Designing a minibinder against an archaeal ACT domain-containing protein

An exposed beta sheet poses a double chemical problem: its edge offers backbone groups that need hydrogen-bond partners, while its face mixes oily side chains with polar ones. Such was the site on this target, an ACT domain-containing protein from Candidatus Altarchaeales. All structures and binding effects described here were calculated, and none was measured.

Target sequence: MKIFLKDTPGSLIRVIEPISANNANILSIVHSHKFKENDEIPVEIVFGIDDIKSVENVQNALLKEGLKISEINIEGKKYYKKRTKTIIMVGHVIDKDIRGTIDRINEGGLVYDLNVIMKSPDSVSACMLKIEYDEVQEGQINETLNEICKEKDFLLISGLN

Starting binder sequence: EIIERRYPLKPGDVIHVPNYPGDLVGAFEDEDDPDTLVFIFVEDDDDHPRILIIYIDLDAQEIRVFTYTLD

Predicted structure:
Amino acid sequence: MKIFLKDTPGSLIRVIEPISANNANILSIVHSHKFKENDEIPVEIVFGIDDIKSVENVQNALLKEGLKISEINIEGKKYYKKRTKTIIMVGHVIDKDIRGTIDRINEGGLVYDLNVIMKSPDSVSACMLKIEYDEVQEGQINETLNEICKEKDFLLISGLN
Amino acid sequence: EIIERRYPLKPGDVIHVPNYPGDLVGAFEDEDDPDTLVFIFVEDDDDHPRILIIYIDLDAQEIRVFTYTLD
Repeated sequence: MKIFLKDTPGSLIRVIEPISANNANILSIVHSHKFKENDEIPVEIVFGIDDIKSVENVQNALLKEGLKISEINIEGKKYYKKRTKTIIMVGHVIDKDIRGTIDRINEGGLVYDLNVIMKSPDSVSACMLKIEYDEVQEGQINETLNEICKEKDFLLISGLN
Repeated sequence: EIIERRYPLKPGDVIHVPNYPGDLVGAFEDEDDPDTLVFIFVEDDDDHPRILIIYIDLDAQEIRVFTYTLD
């Protein structure tokens, strides 16, 4: 985990307490005084943690202290805040390969909710999707949705969240 | 206050509704007009709920978006 701290007494304690309180075992702390930027210094913290939920708890606790986390790495993977998006597609959504539509969206995120209003299988329907994705994937998700709707002649209703 | 926006139903187009962090509470065909599909969203706010209603009028080929703010 990499964060930026003010170079003041007690700043490090404000980081250690939330981490320890959330079942994390601190393994190392690197305090890089040489790379001070805007009266802040980078701090790298390595800790052992049992699950991803505890990472979010640490993250939120640090945010309460007014600390910003620039990067979290878990087993060589970067971890980013999750976002959700709600959309409605209007068109022949069901009979134009709904499985393929969902599979394409799931390449960059996760469709976790689906609500359909359908008069008949071969008519125009309205399909609401809820999609969870990493914040950095938002551009790709939006591009994928636009491509699908253009290719399959769907009207896309966006901005619902 | 009530805000209404109207959009043509054009396949391949994108409609951007204002940011609205509400939950879906209804999805149904309009009982009085079966060619109109209805989605209802409600913002989970204790004091000032916001309601978003989307009418998809298949006959008129029109989308009507209503935002109700109780403030």

The binder had 71 residues, so every residue numbered higher than that below belongs to the target, and the rest to the binder. Initially, binder Gly12, Asp13, Ile15 and Val17 made backbone hydrogen bonds along target Phe154, Leu156 and Ser158. Binder Leu24, Ala27, Leu37, Phe39 and Phe41 lay across the sheet around target Ile88, Ile117 and Met128. Each variant was built on, and compared with, the best design so far, called the template.

Tryptophan in place of Phe39 was computed to be unfavorable. Phenylalanine, on a binder strand, had rested against target Ile88, Ile117, Ala126 and Met128. Tryptophan kept these and reached Asn115, while binder Pro34 lost its backbone hydrogen bond to Lys119. The larger ring may have fitted only by shifting its surroundings.

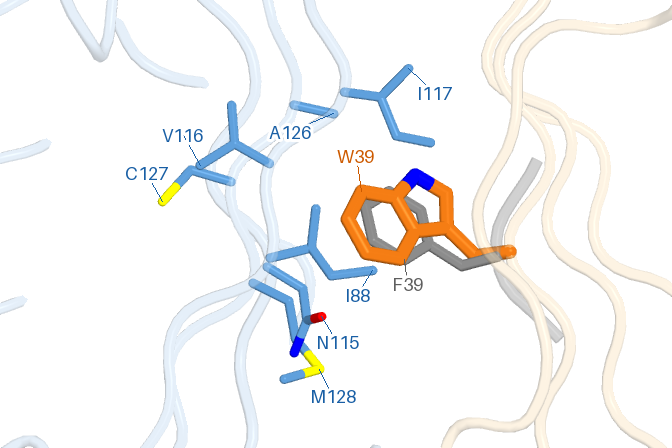
Tryptophan in place of Phe39 near target Ile88, Ile117 and Met128, with the old side chain gray, the new one orange and target residues blue. In every panel, a dashed line is a polar contact in that particular model; only those that persist from model to model count as bonds in the text.

With tyrosine in place of Phe41, the modelled interaction got much weaker. The ring, on the same strand, had sat against target Thr86, Ile88 and Met128 but now only grazed them, and binder Leu24 lost Met128. The added hydroxyl probably found neither room nor a good partner in this largely nonpolar spot.

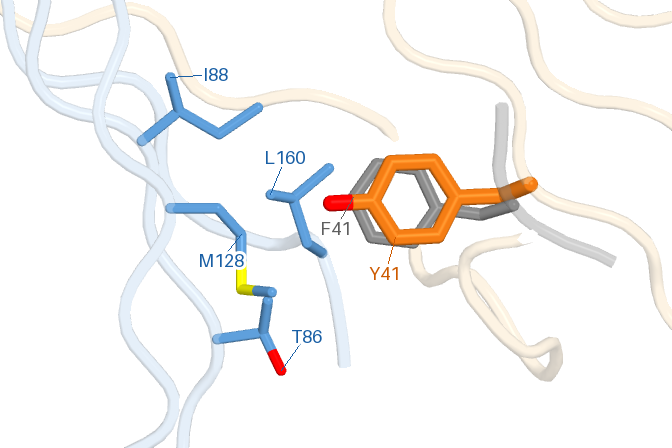
Tyrosine in place of Phe41, with target Thr86, Ile88, Met128 and Leu160.

Isoleucine in place of Lys10 was predicted to be helpful, and this variant became the template. Both side chains only brushed target Leu155 from a binder loop, and neighboring Leu9 lost contact with Val90, so the contacts did not explain the gain.

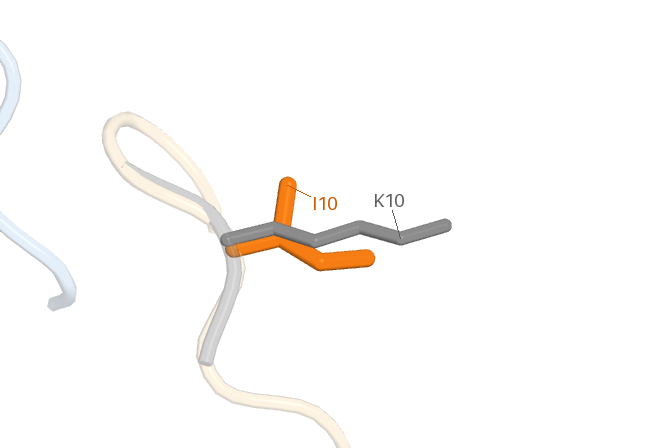
Isoleucine in place of Lys10, with no target residue near enough to draw.

Serine in place of Tyr20, together with aspartate in place of Leu37, was disfavored by the calculation. Loop position 20 stayed at the fringe of target Gly159 to Asn161, and strand position 37 still met Ile117. Putting a carboxylate against that hydrocarbon plausibly cost hydration, although the swaps were not separated.

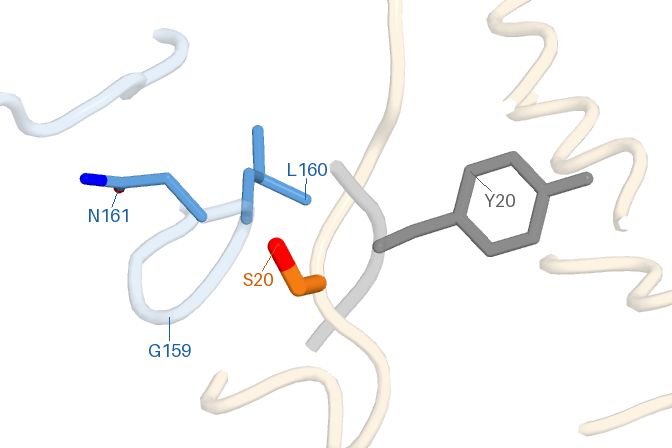
Serine in place of Tyr20, beside target Gly159, Leu160 and Asn161.

The next variant had arginine in place of Val17 and tyrosine in place of Phe28, and its modelled interaction got weaker. Arginine kept the backbone hydrogen bond to target Ser158 but gave up valine's nonpolar contact with Leu160. Strand position 28 hardly reached Ile117 either way. The lost contact was a possible cause, but either swap could have contributed.

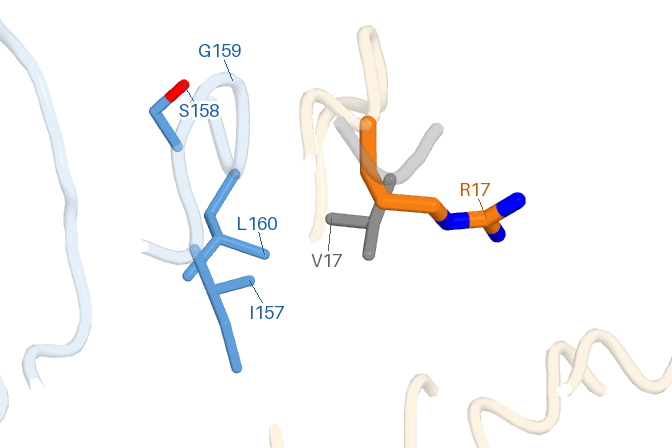
Arginine in place of Val17, along target Ile157 to Leu160.

Tyrosine in place of Glu43 was predicted to be harmless, and the template stayed unchanged. Neither residue at this strand position made lasting contact with the target, which probably explained why such different chemistry mattered so little.

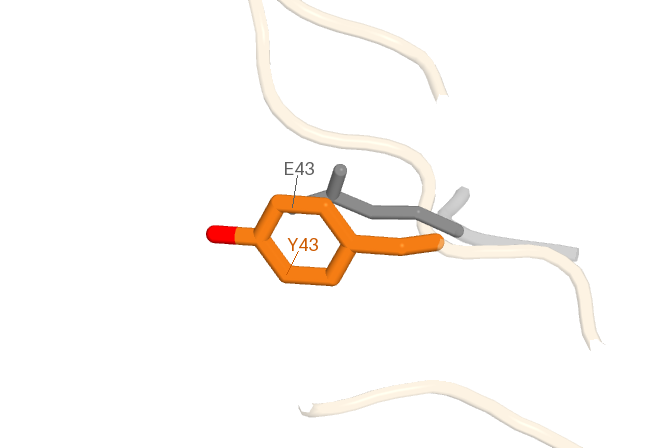
Tyrosine in place of Glu43, with no target residue within drawing range.

Valine in place of Ile54 was computed to be about neutral and was not kept. On this binder strand, isoleucine had touched target Ile157, whereas valine touched Ile88. One hydrophobic contact apparently stood in for another.

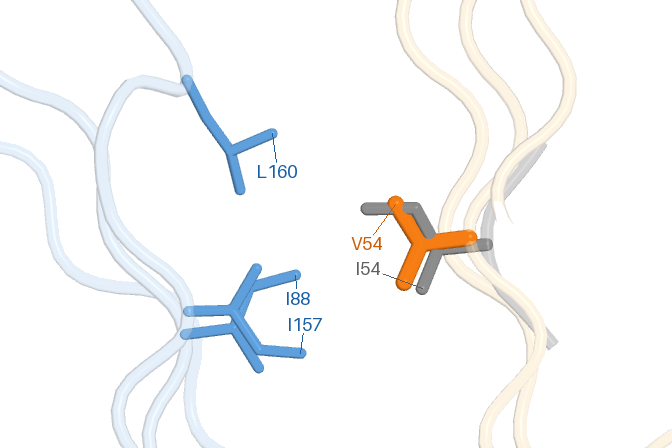
Valine in place of Ile54, with target Ile88, Ile157 and Leu160.

Alanine in place of Val17, combined with glutamine in place of Phe39, was strongly disfavored by the calculation. Alanine preserved both the Ser158 hydrogen bond and the Leu160 contact. Glutamine retained target Ile88 and Ile117 but lost Ala126 and Met128, and a new salt bridge from binder Asp23 to Lys130 did not compensate. Trading an aromatic ring for a polar amide in an oily patch was the likelier cause, though it was not tested alone.

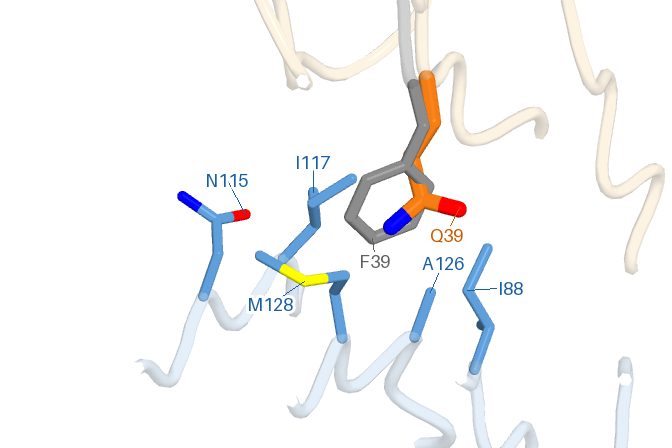
Glutamine in place of Phe39, among target Ile88, Ile117, Ala126 and Met128.

Proline in place of Asp13 was predicted to be very harmful. This loop residue gained a contact with target Leu155 but lost its backbone hydrogen bond to Leu156. Proline has no amide hydrogen to donate and restricts backbone angles, so it probably disrupted pairing with the target's strand.

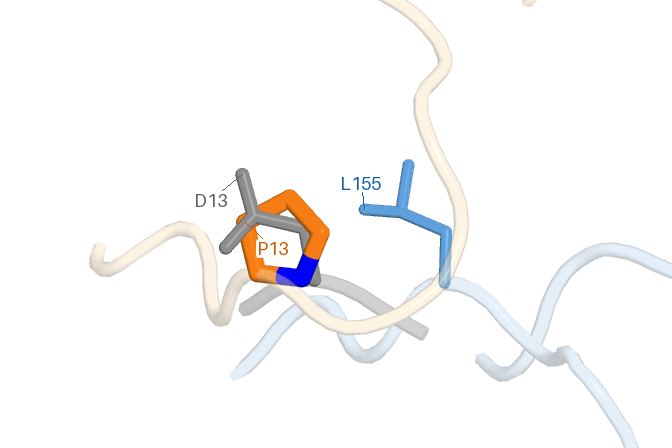
Proline in place of Asp13, next to target Leu155.

For methionine in place of Ala27, the computed effect was unfavorable. From its strand, alanine had touched only target Ile117; methionine also reached Asn115 and Val116, but binder Phe39 lost Met128. The extra contact may have come at the expense of that ring's fit.

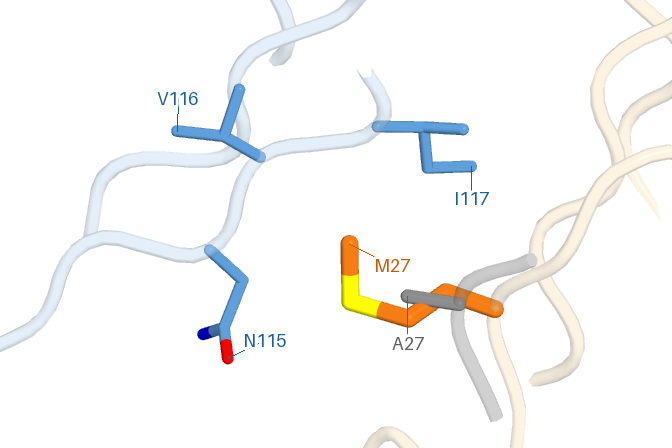
Methionine in place of Ala27, with target Asn115, Val116 and Ile117.

With glycine in place of Pro21 and isoleucine in place of Glu29, the modelled interaction got stronger, and both swaps joined Ile10 in the template. Loop position 21, previously out of contact, now skimmed target Leu160 and Asn161. Strand position 29 still lay against Lys119, whose hydrocarbon stem could suit isoleucine. Binder Leu9 regained Val90, and Leu37 reached Ser125. A freer loop or better nonpolar fit might have helped, but neither swap could be credited individually.

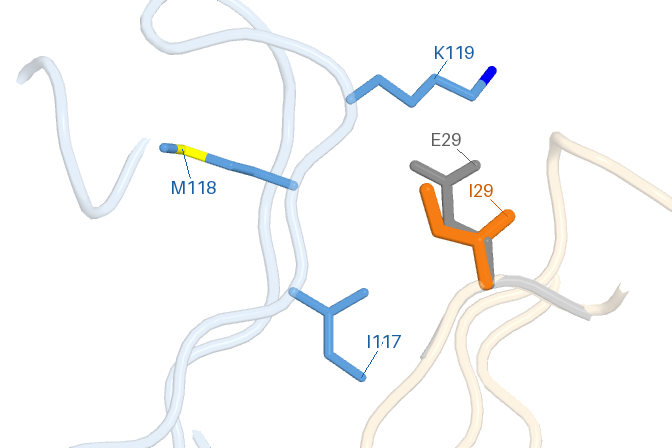
Isoleucine in place of Glu29, near target Ile117, Met118 and Lys119.

Valine in place of Ile15, paired with tryptophan in place of Phe39, was computed to be unfavorable. Valine kept the strand's backbone hydrogen bonds to target Leu156 and Ser158 but touched Leu155 instead of Ile157. Tryptophan again extended to Asn115, and binder Leu37 lost Ser125. The result agreed with the earlier tryptophan variant and left valine's own effect uncertain.

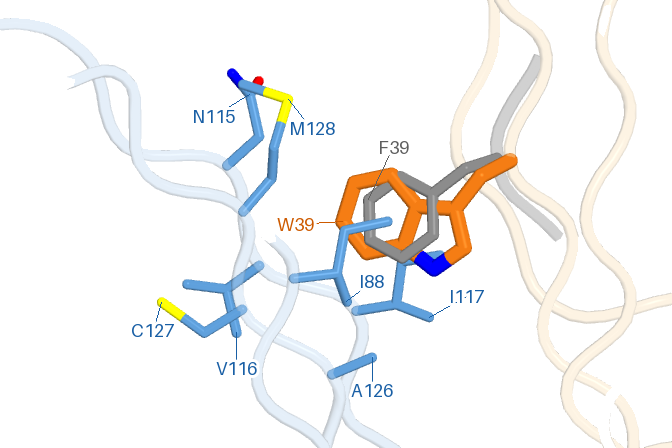
Tryptophan in place of Phe39, with target Ile88, Asn115, Ile117 and Met128.

Alanine in place of Asn19 and lysine in place of Ala27 together left the modelled interaction about the same, and neither was adopted. Loop position 19 remained marginal to target Gly159. Lysine kept Ile117 and hydrogen-bonded to Asn115, and unlike with methionine, binder Phe39 held on to Met128. Length alone therefore seemed not to be the obstacle at position 27.

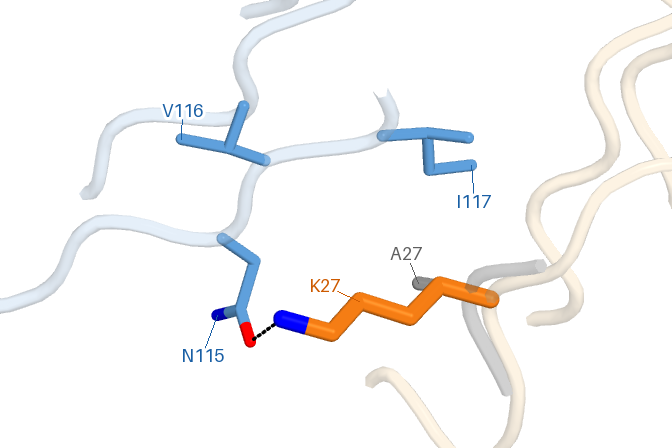
Lysine in place of Ala27, beside target Asn115, Val116 and Ile117.

The calculation was indifferent to phenylalanine in place of Leu24, so leucine stayed. Both lay against target Asn115 and Met128, while binder Phe41 exchanged Ile88 for Leu160. This strand position appeared to accommodate either hydrophobic shape.

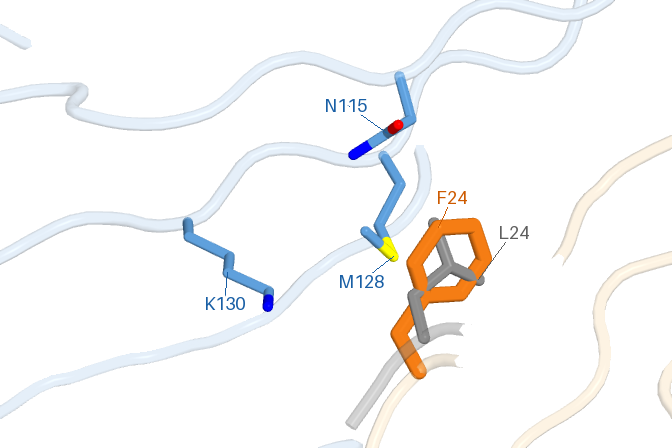
Phenylalanine in place of Leu24, with target Asn115, Met128 and Lys130.

Histidine in place of Leu37 made the modelled interaction much weaker. Leucine had touched target Ile117 and Ser125, whereas histidine touched Ile117 and Ala126. A flat, polar ring was probably a poor match for these nonpolar neighbors, consistent with the earlier variant carrying aspartate here.

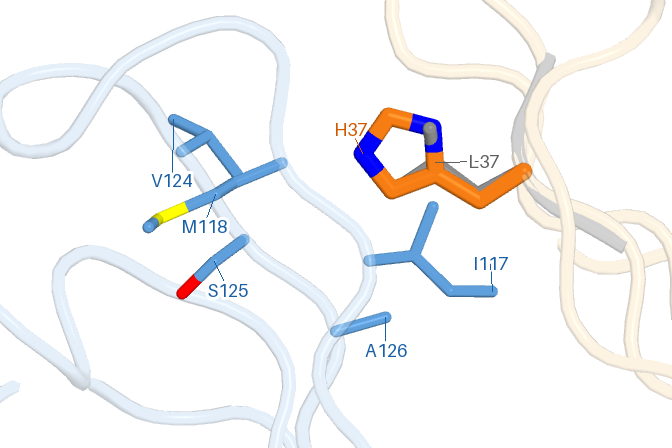
Histidine in place of Leu37, near target Ile117, Ser125 and Ala126.

Glutamate in place of His16, along with alanine in place of Asn19, was predicted to be harmless but was not retained. Histidine, on the pairing strand, had leaned on target Gly159; glutamate only grazed it and Ser158. Alanine gained a backbone hydrogen bond to Gly159 without any net computed benefit.

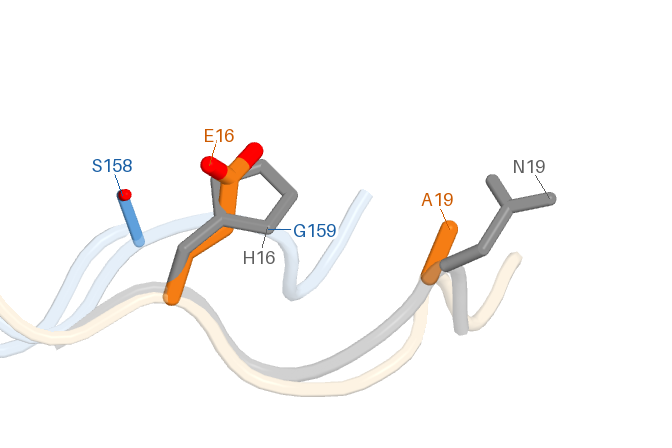
Alanine in place of Asn19 and glutamate in place of His16, by target Ser158 and Gly159.

Arginine in place of His16 was computed to be roughly neutral, leaving the template as it was. The Gly159 contact gave way to a faint one with target Ser158, suggesting that histidine had contributed little.

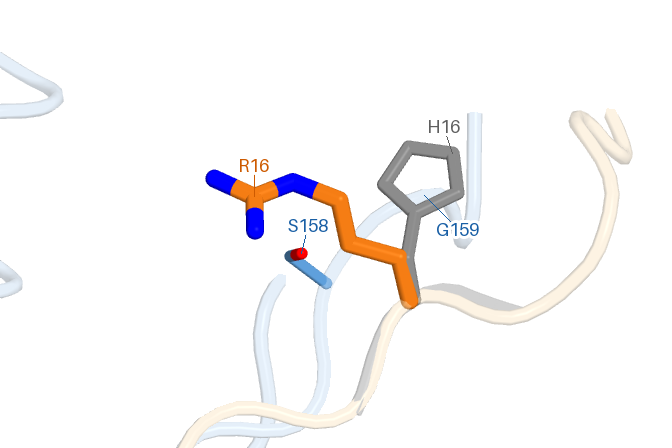
Arginine in place of His16, with target Ser158 and Gly159.

On its own, glutamate in place of His16 was neither favored nor disfavored by the calculation, and was set aside. It too left target Gly159 and only brushed Ser158, while binder Leu9 lost Val90. Tolerance of both charges suggested a side chain facing mostly solvent.

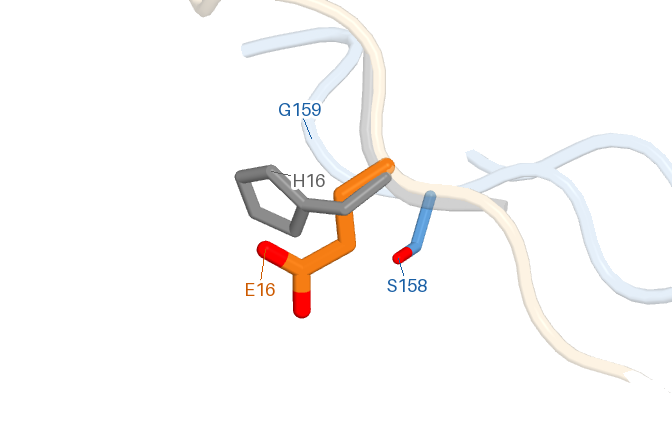
Glutamate in place of His16, with target Ser158 and Gly159.

Glycine in place of Asp13 was predicted to be harmless and was not carried forward. The backbone hydrogen bond to target Leu156 survived removal of the side chain. Set beside proline, this suggested that the backbone was what mattered here.

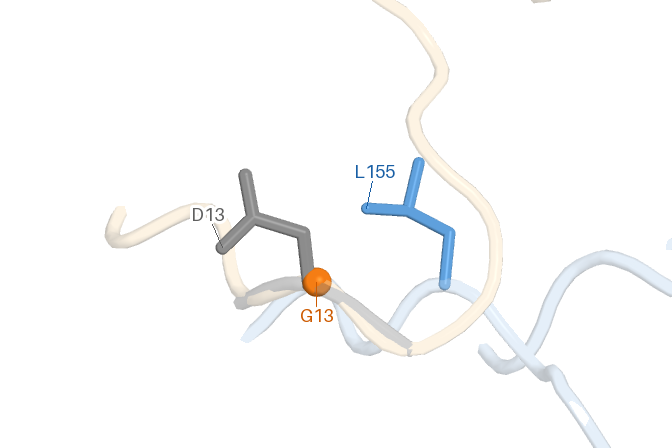
Glycine in place of Asp13, next to target Leu155.

The best design overall carried isoleucine in place of Lys10, glycine in place of Pro21 and isoleucine in place of Glu29. The calculation favored it over the starting binder and predicted its interface with confidence.

Final binder sequence: EIIERRYPLIPGDVIHVPNYGGDLVGAFIDEDDPDTLVFIFVEDDDDHPRILIIYIDLDAQEIRVFTYTLD

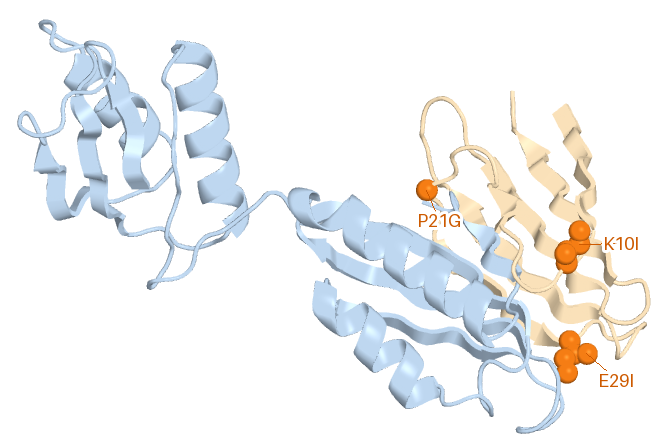
The whole final complex, with the target pale blue, the binder pale orange and side chains that differ from the start as orange spheres.

The predictions favored a binder whose backbone at positions 12, 13, 15 and 17 paired with target Phe154, Leu156 and Ser158, with no proline at 13. Over the sheet around target Ile88, Ile117 and Met128, they favored closely fitting nonpolar side chains: leucine at 37 and phenylalanine at 39 and 41, supported by leucine or phenylalanine at 24. Polar replacements at 37, 39 and 41, tryptophan at 39 and methionine at 27 all appeared in disfavored variants and were the changes to avoid. Positions 16 and 43 tolerated varied chemistry. The predicted gains came from the margins, with isoleucine at 10 and the pairing of glycine at 21 with isoleucine at 29, while the central side chains stayed as they were.